A binder to this site on a bacterial HicB family protein faces a mixed chemical problem. Strands and a helix present hydrophobic side chains among acidic and basic ones, and covering the former risks stripping water from the latter.

Target sequence: MNNTIMYKGYIGSVEFSEEDCIFFGKVLGIRSLISYEGENAKELLDDFHGAVDDYLDTCKAQGKEPEVAFKGSFNIRLSPELHKKIFVYATSNKISINKYIEETLNNSPAAKISI

Starting nanobody: QVQLVETGGGLVQPGGSLRLSCTASGFSFIAGVMNWVRQAPGKGLEWLSGIDLLFGNTYYADSVKGRFTISRDNAKNTLYLQMNSLQPDDTAVYFCAKAYSLFDDGTVPVEFMNYWGQGTQVTVSS

Predicted structure:
């Protein structure tokens, strides 16, 4: 995604507040809230790096495992009809549902996003 | 360059109310977590309440839940703590503090607050 930044395996959003005339964002794909801000691109990046480093240091000091975003495993909910259809298709073609879903998604518009 | 200045402390009778203010400068009051922390005489730091600036969700320690209310005024870069039903054991220096992160259980360890105010004294006695 063109409006994202990355540091030590964490992806963060980049947004602009017109009202406050400042850039801001948060780390994506984790339950903890790690947020940052800056008046320009350099300050935003510095604050993002500081926020991620602080989160990791805090986890270490607390004996907590840092959350890891995007492990490639997550729960989804499908309509019962679609679930049945992909089960039948995957079984008939001798592939797992996971394999079928991954291949189908990889051929979709989302797979063409640059990050 | 981040500066936090607390005001509103003072002497109050048991059962009374007091509102603390924390005026922030050096950042735009959009990101991070703002917190109230206190230190009673001879005791360690106690986290009381926090608010994430991005979404406005509020969190409270069990010791103050229902009596204290955290709030903010973004236009004034000011954080508030409304304290009701004050008791003598609420006597402490009250600090405003900023952290980068809020853990998924709604906590911020006090030793990892990145910026602190000077504190304001609250004394509850008859």
């Amino acid at each position: 995604m063109n409006n994202t930044i990355m540091y030590k395996g964490y992806i963060g959003s980049v947004e602009f507040s017109e009202e406050d005339c400042i850039f801001f964002g948060k780390v994506l794909g984790i339950r903890s809230l790690i947020s940052y801000e800056g008046e320009n691109a350099k300050e935003l990046l510095d604050d993002f790096h500081g926020a991620v480093d602080d989160y990791l240091d805090t986890c270490k000091a607390q004996g907590k495992e840092p959350e890891v975003a995007f492990k490639g495993s997550f729960n989804i909910r499908l309509s019962p009809e679609l679930h049945k259809k992909i089960f039948v298709y995957a079984t008939s073609n001798k592939i797992s549902i996971n394999k079928y879903i991954e291949e189908t998604l990889n051929n979709s518009p989302a797979a063409k996003i640059s990050i | 360059q981040v500066q936090l200045v607390e005001t509103g402390g003072g002497l109050v009778q048991p059962g009374g109310s007091l509102r603390l203010s924390c005026t922030a400068s050096g950042f735009s009051f959009i990101a991070g977590v703002m917190n109230w922390v206190r230190q009673a005489p001879g005791k360690g730091l106690e986290w009381l309440s926090g608010i994430d600036l991005l979404f406005g969700n509020t969190y409270y320690a069990d010791s103050v839940k229902g009596r204290f209310t955290i709030s903010r005024d973004n236009a004034k870069n000011t954080l508030y703590l409304q304290m009701n039903s004050l008791q003598p054991d609420d006597t402490a220096v009250y600090f405003c503090a900023k952290a980068y992160s809020l853990f998924d259980d709604g906590t911020v360890p006090v030793e990892f607050m990145n910026y602190w105010g000077q504190g304001t004294q609250v004394t509850v006695s008859s």

All structures and effects on binding described here were computed rather than measured. Numbering is sequential along each chain and follows no antibody scheme. Each trial was compared with the parent sequence, the best design up to that point.

## Trial 1: CDR3

When S101L/P109H/F112L was introduced, predicted binding declined. Binder Pro109 and Phe112 had rested against the target helix around Thr58, while Ser101 made only glancing contact. The variant could not be placed reliably, so its contacts offered no explanation.

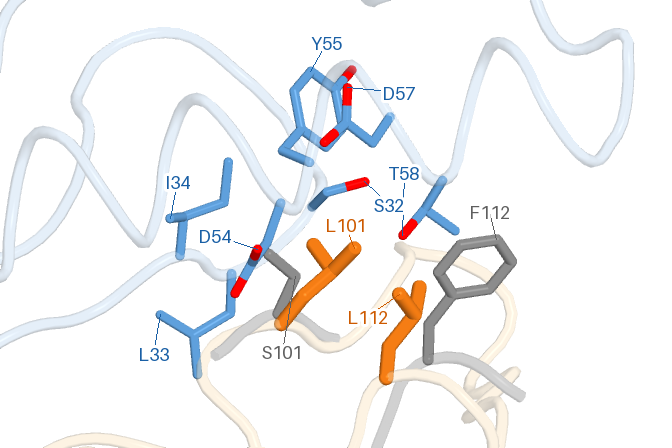
S101L and F112L are shown near target Ile34, Tyr55 and Thr58, with old side chains gray, new ones orange and target residues blue. Each close-up shows one of several predicted models, with close polar atoms joined by dashes; the text goes by what most predictions agree on, which may be fewer bonds.

## Trial 2: CDR3

Carrying Y100H/S101F, the nanobody was predicted to bind better than the parent sequence. Binder His100 kept tyrosine's hydrogen bond to target Asp47, added one to Asp54 and paired backbones with Ser35. Binder Phe101 packed against target Ile34, Asp54, Tyr55 and Thr58, plausibly filling space that serine had left between strand and helix. Either mutation could have driven the gain, and both were kept.

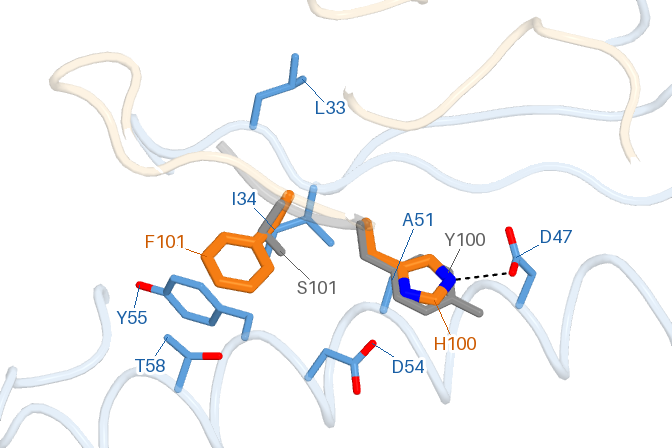
Y100H/S101F is shown with target Ile34, Asp47, Asp54 and Tyr55.

## Trial 3: CDR1 and CDR2

Modelled with the target, the G32L/L54S variant seemed a far weaker binder. The backbone hydrogen bond from binder Gly32 to target Ser35 disappeared, and neighbouring CDR1 contacts loosened, perhaps through crowding. Binder Ser54 only grazed target Phe24, whereas leucine had covered both Phe24 and Lys26.

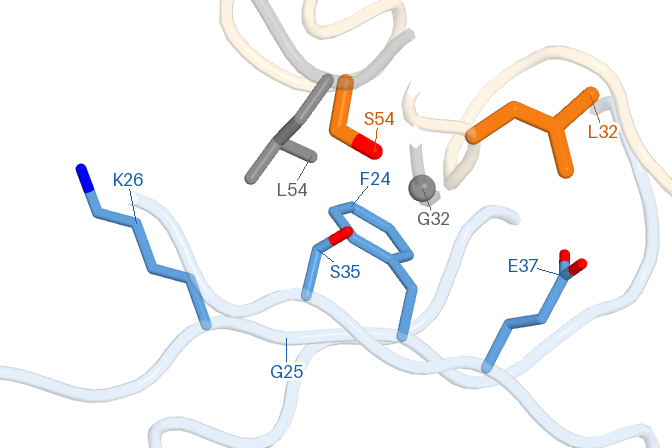
G32L/L54S is shown with target Phe24, Lys26, Ser35 and Glu37.

## Trial 4: CDR2

All told, the D52N/F55L variant was predicted to bind more weakly. Binder Asn52 still met target Leu33, but Leu55 lost the phenylalanine's hold on target Lys26 and Leu33, suggesting that leucine lacked the reach.

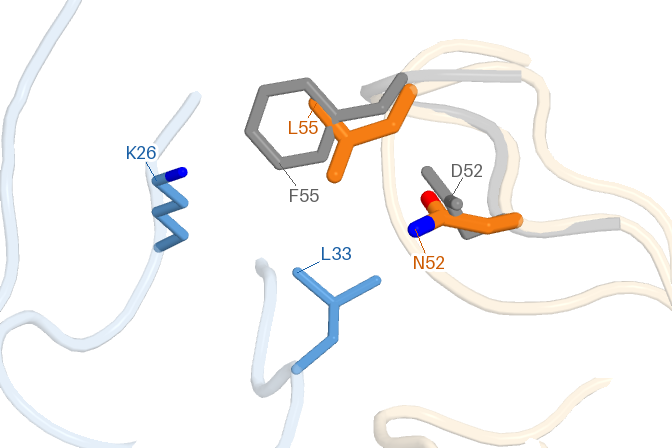
D52N/F55L is shown beside target Lys26 and Leu33.

## Trial 5: CDR1 and CDR3

When A31M/D104Y entered the parent sequence, computed binding fell sharply. Binder Ala31 had fitted against target Ser35, Tyr36 and Glu37, and binder Asp104 had formed a salt bridge with target Arg31. Methionine may have been too bulky, but no dependable pose emerged to support that idea.

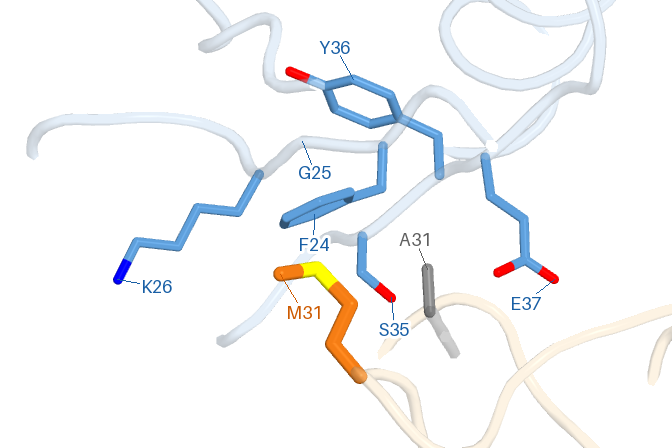
A31M is shown against target Ser35, Tyr36 and Glu37.

## Trial 6: CDR3

With L102V/D104A, the nanobody was expected to bind better than the parent sequence. Binder Val102 preserved backbone pairing with target Leu33. Binder Ala104 gave up the salt bridge to target Arg31 but still packed there, and made a backbone hydrogen bond to target Ser32. Removing the carboxylate probably eased repulsion from target Glu67, and binder Asp105 gained a salt bridge to target Lys64. Both mutations were carried forward.

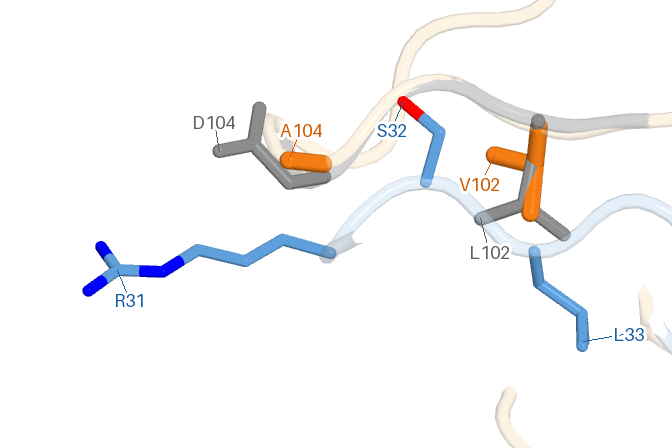
L102V/D104A is shown with target Arg31, Ser32 and Leu33.

## Trial 7: CDR3

In the modelled complex, F101W/F103L appeared to weaken binding greatly. Binder Trp101 touched the same residues as phenylalanine had. Binder Leu103, however, only brushed the surface where Phe103 had packed against target Tyr55, Thr58, Cys59 and Lys64. Losing that broad ring was a likely cost, though tryptophan may also have contributed.

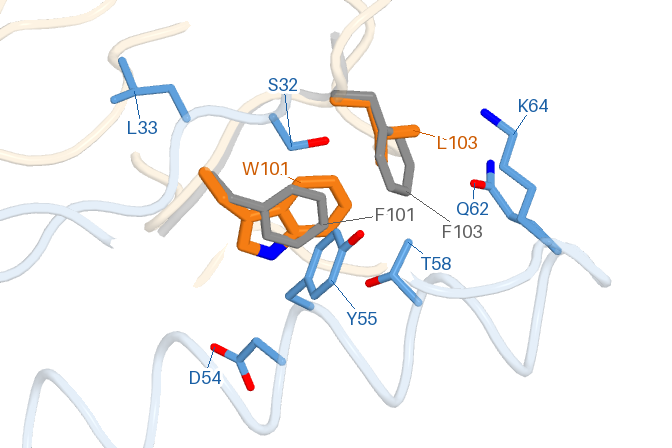
F101W/F103L is shown with target Tyr55, Thr58 and Lys64.

## Trial 8: CDR1 and CDR3

Overall, the F29K/G32Q/N114K variant was computed to bind much more weakly. Binder Lys29 lay against target Glu37, and binder Lys114 replaced a hydrogen bond to target Asp54 with a salt bridge. These contacts apparently could not offset the losses: binder Gln32 lacked glycine's bond to target Ser35, and binder Phe27 and Ser28 let go of target Glu37.

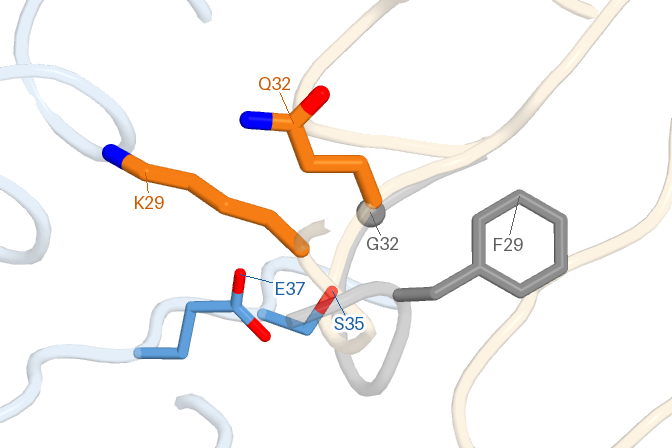
F29K and G32Q are shown near target Ser35 and Glu37.

## Trial 9: CDR1 and CDR3

When G32T/F112Y was introduced, predicted binding dropped steeply. Threonine put a branched side chain where glycine had bonded to target Ser35, and tyrosine added a hydroxyl to a ring that had lain on target Thr58 and Ala61. The modelled pose was too uncertain to show which mattered.

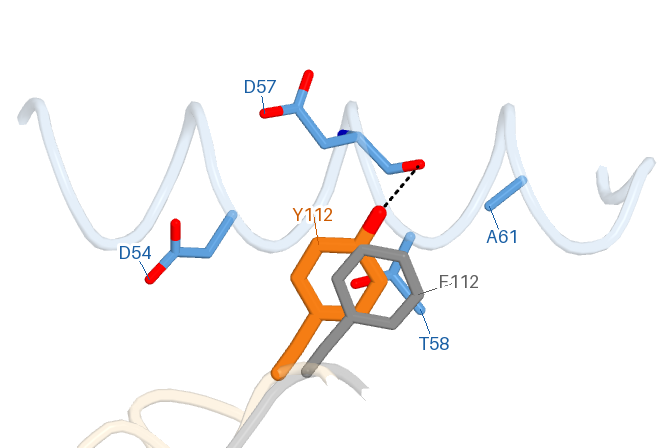
F112Y is shown with target Asp54, Thr58 and Ala61.

## Trial 10: CDR1 and CDR3

Carrying S28P/G32A/F101I, the nanobody was predicted to bind worse than the parent sequence. The pose shifted, and binder Pro28 and Ala32 lost the backbone hydrogen bonds to target Glu37 and Ser35, respectively. Proline has no amide hydrogen to donate, which could explain the first loss. Binder Ile101 stayed packed, exchanging target Thr58 for Ala51.

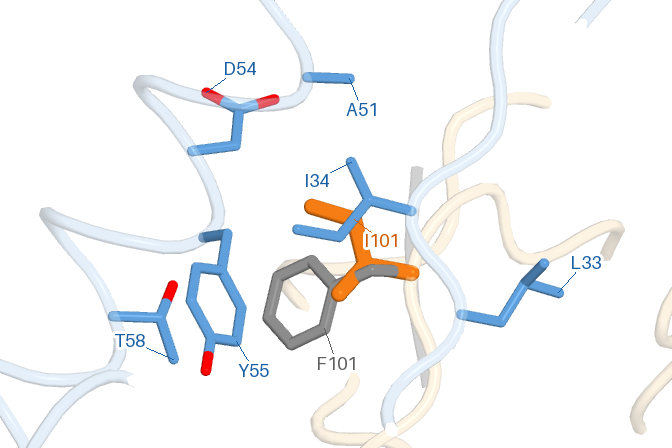
F101I is shown among target Ile34, Ala51, Tyr55 and Thr58.

## Trial 11: CDR2 and CDR3

Modelled on the target, the F55E/T107S/F112A variant seemed a stronger binder. Binder Glu55 formed a salt bridge with target Lys26 while still packing against Leu33, adding complementary charge where phenylalanine had offered only surface. Binder Ser107 lost a faint contact with target Lys64, and binder Ala112 surrendered most of its helix contact. The salt bridge was the likeliest benefit, though it was not tested alone. All three mutations were kept.

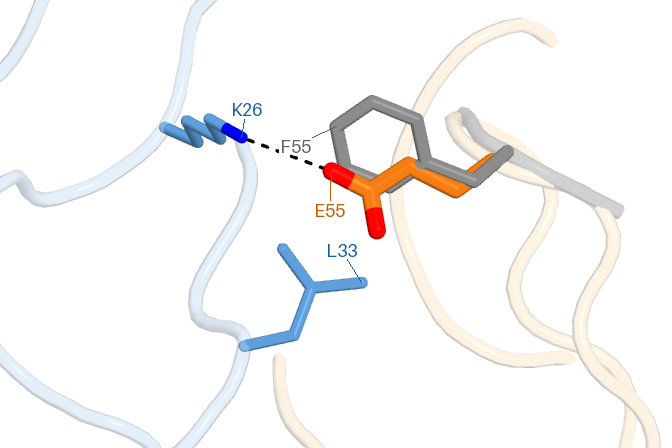
F55E is shown beside target Lys26 and Leu33.

## Trial 12: CDR1 and CDR3

Taken together, I30W/H100I made predicted binding far weaker. Binder Trp30 reached target Ser17 and hydrogen-bonded to Asp20, but binder Ser28 and Ala31 lost their bonds to target Glu37. Nonpolar Ile100 in the binder made none of histidine's hydrogen bonds to target Ser35, Asp47 and Asp54. The extra surface apparently did not repay those losses.

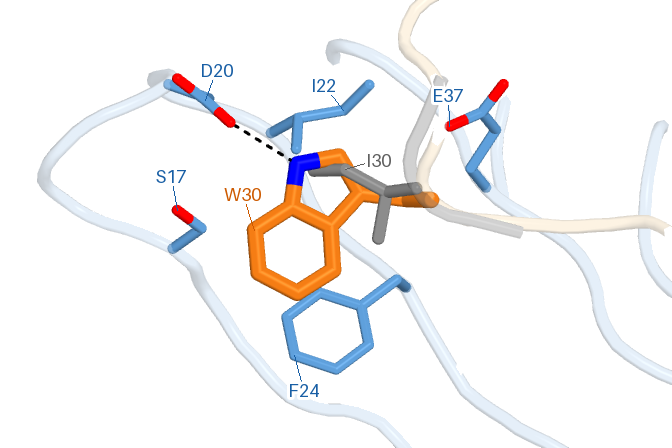
I30W is shown with target Ser17, Asp20, Ile22 and Phe24.

## Trial 13: all three CDRs

When A31R/D52Y/V102A was added, computed binding declined greatly. Binder Arg31 formed salt bridges with target Asp20 and Glu37 but abandoned alanine's close fit along the strand, while binder Ser28 and Ile30 came off target Ile22. Binder Tyr52 and Ala102 preserved their contacts with target Leu33, so suspicion fell mainly on CDR1.

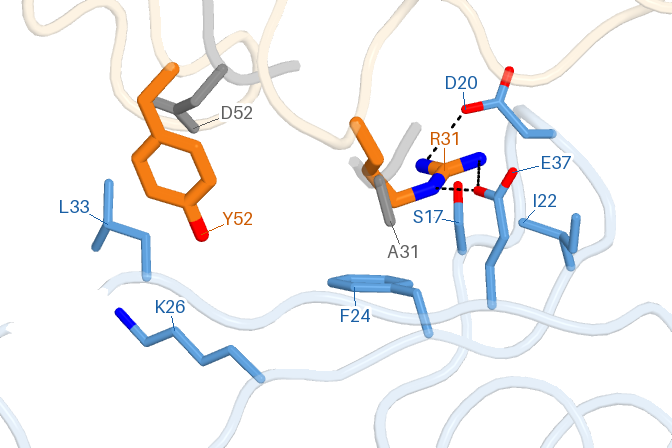
A31R and D52Y are shown with target Asp20, Leu33 and Glu37.

## Trial 14: all three CDRs

Bearing F27R/L54R/F103I, the nanobody was expected to bind worse than the parent sequence. Binder Arg27 turned packing on target Glu37 into a salt bridge. However, binder Arg54 lost contact with target Lys26, possibly through charge repulsion, and binder Ile103 failed to reproduce phenylalanine's packing on the helix.

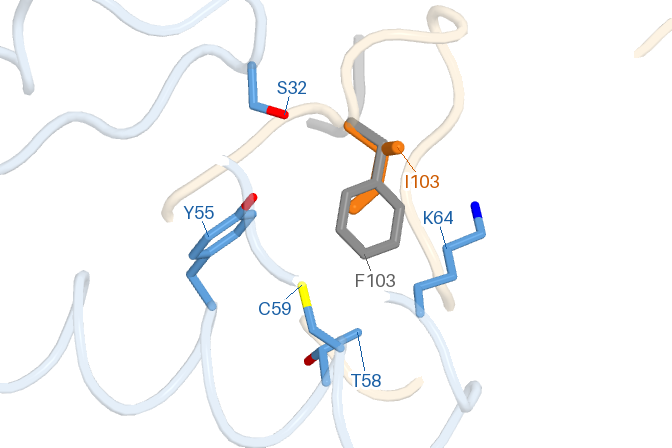
F103I is shown with target Tyr55, Thr58, Cys59 and Lys64.

## Trial 15: CDR3

The modelled F101L/P109L variant looked like a weaker binder. Binder Leu109 matched proline's contacts with target Thr58 and Gln62, but binder Leu101 retained only target Tyr55 among phenylalanine's partners. It probably filled the space beside the helix less completely.

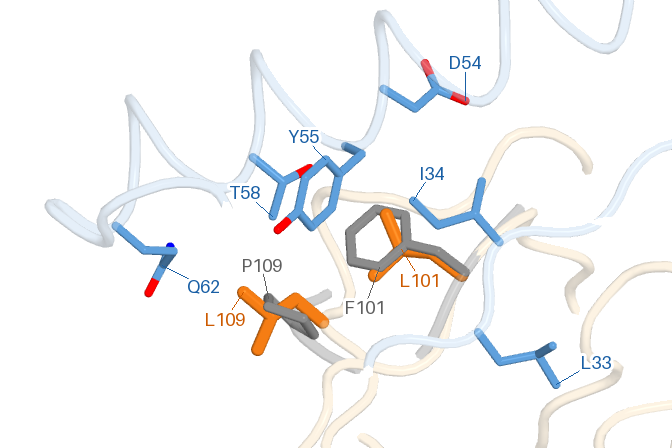
F101L/P109L is shown with target Ile34, Tyr55, Thr58 and Gln62.

## Trial 16: CDR1

All told, the S28T/G32S variant was predicted to bind far more weakly. The pose moved, both mutated positions lost their backbone hydrogen bonds, and binder Ile30 left target Asp20, Ile22 and Phe24. Even these small additions seemed enough to unseat CDR1.

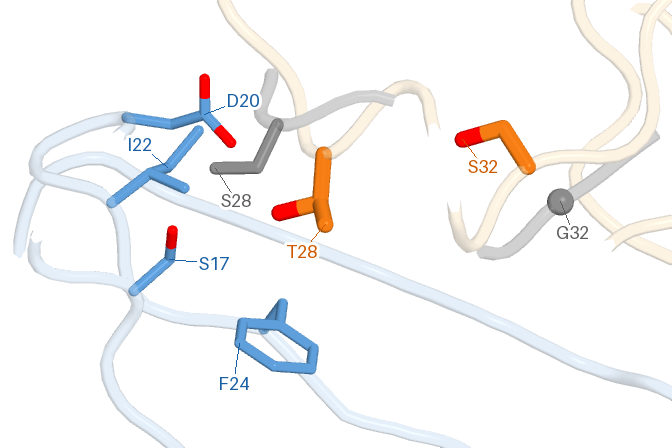
S28T/G32S is shown near target Asp20, Ile22 and Phe24, with the old binder laid onto the new pose.

## What the target wants

The best design came from trial 11. It carried F55E/Y100H/S101F/L102V/D104A/T107S/F112A, had a confidently modelled interface and was predicted to bind far better than the start.

Final sequence: QVQLVETGGGLVQPGGSLRLSCTASGFSFIAGVMNWVRQAPGKGLEWLSGIDLLEGNTYYADSVKGRFTISRDNAKNTLYLQMNSLQPDDTAVYFCAKAHFVFADGSVPVEAMNYWGQGTQVTVSS

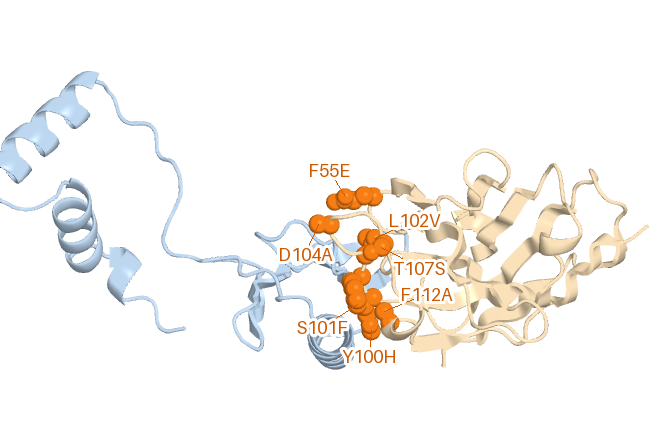
The final complex is shown with the target pale blue, the binder pale orange and side chains that differ from the start as orange spheres.

Because mutations always came in groups, preferences at single positions remain inferences. In CDR1, the predictions favored Ile30 against target Ile22 and Phe24, flanked by the binder's small Ser28, Ala31 and Gly32, whose backbones bonded to target Glu37 or Ser35. In CDR2, they favored Leu54 on target Phe24 and an acidic Glu55 opposite target Lys26.

In CDR3, they favored hydrogen-bonding His100 between target Asp47 and Asp54, phenylalanines at 101 and 103 against the helix, backbone pairing at 102, and a small neutral residue at 104 near target Glu67. A ring at binder position 112 appeared dispensable.

The predictions disfavored every variant that enlarged binder Ala31 or Gly32 or replaced Phe101 or Phe103, and new salt bridges did not rescue designs that gave up backbone bonds and close packing.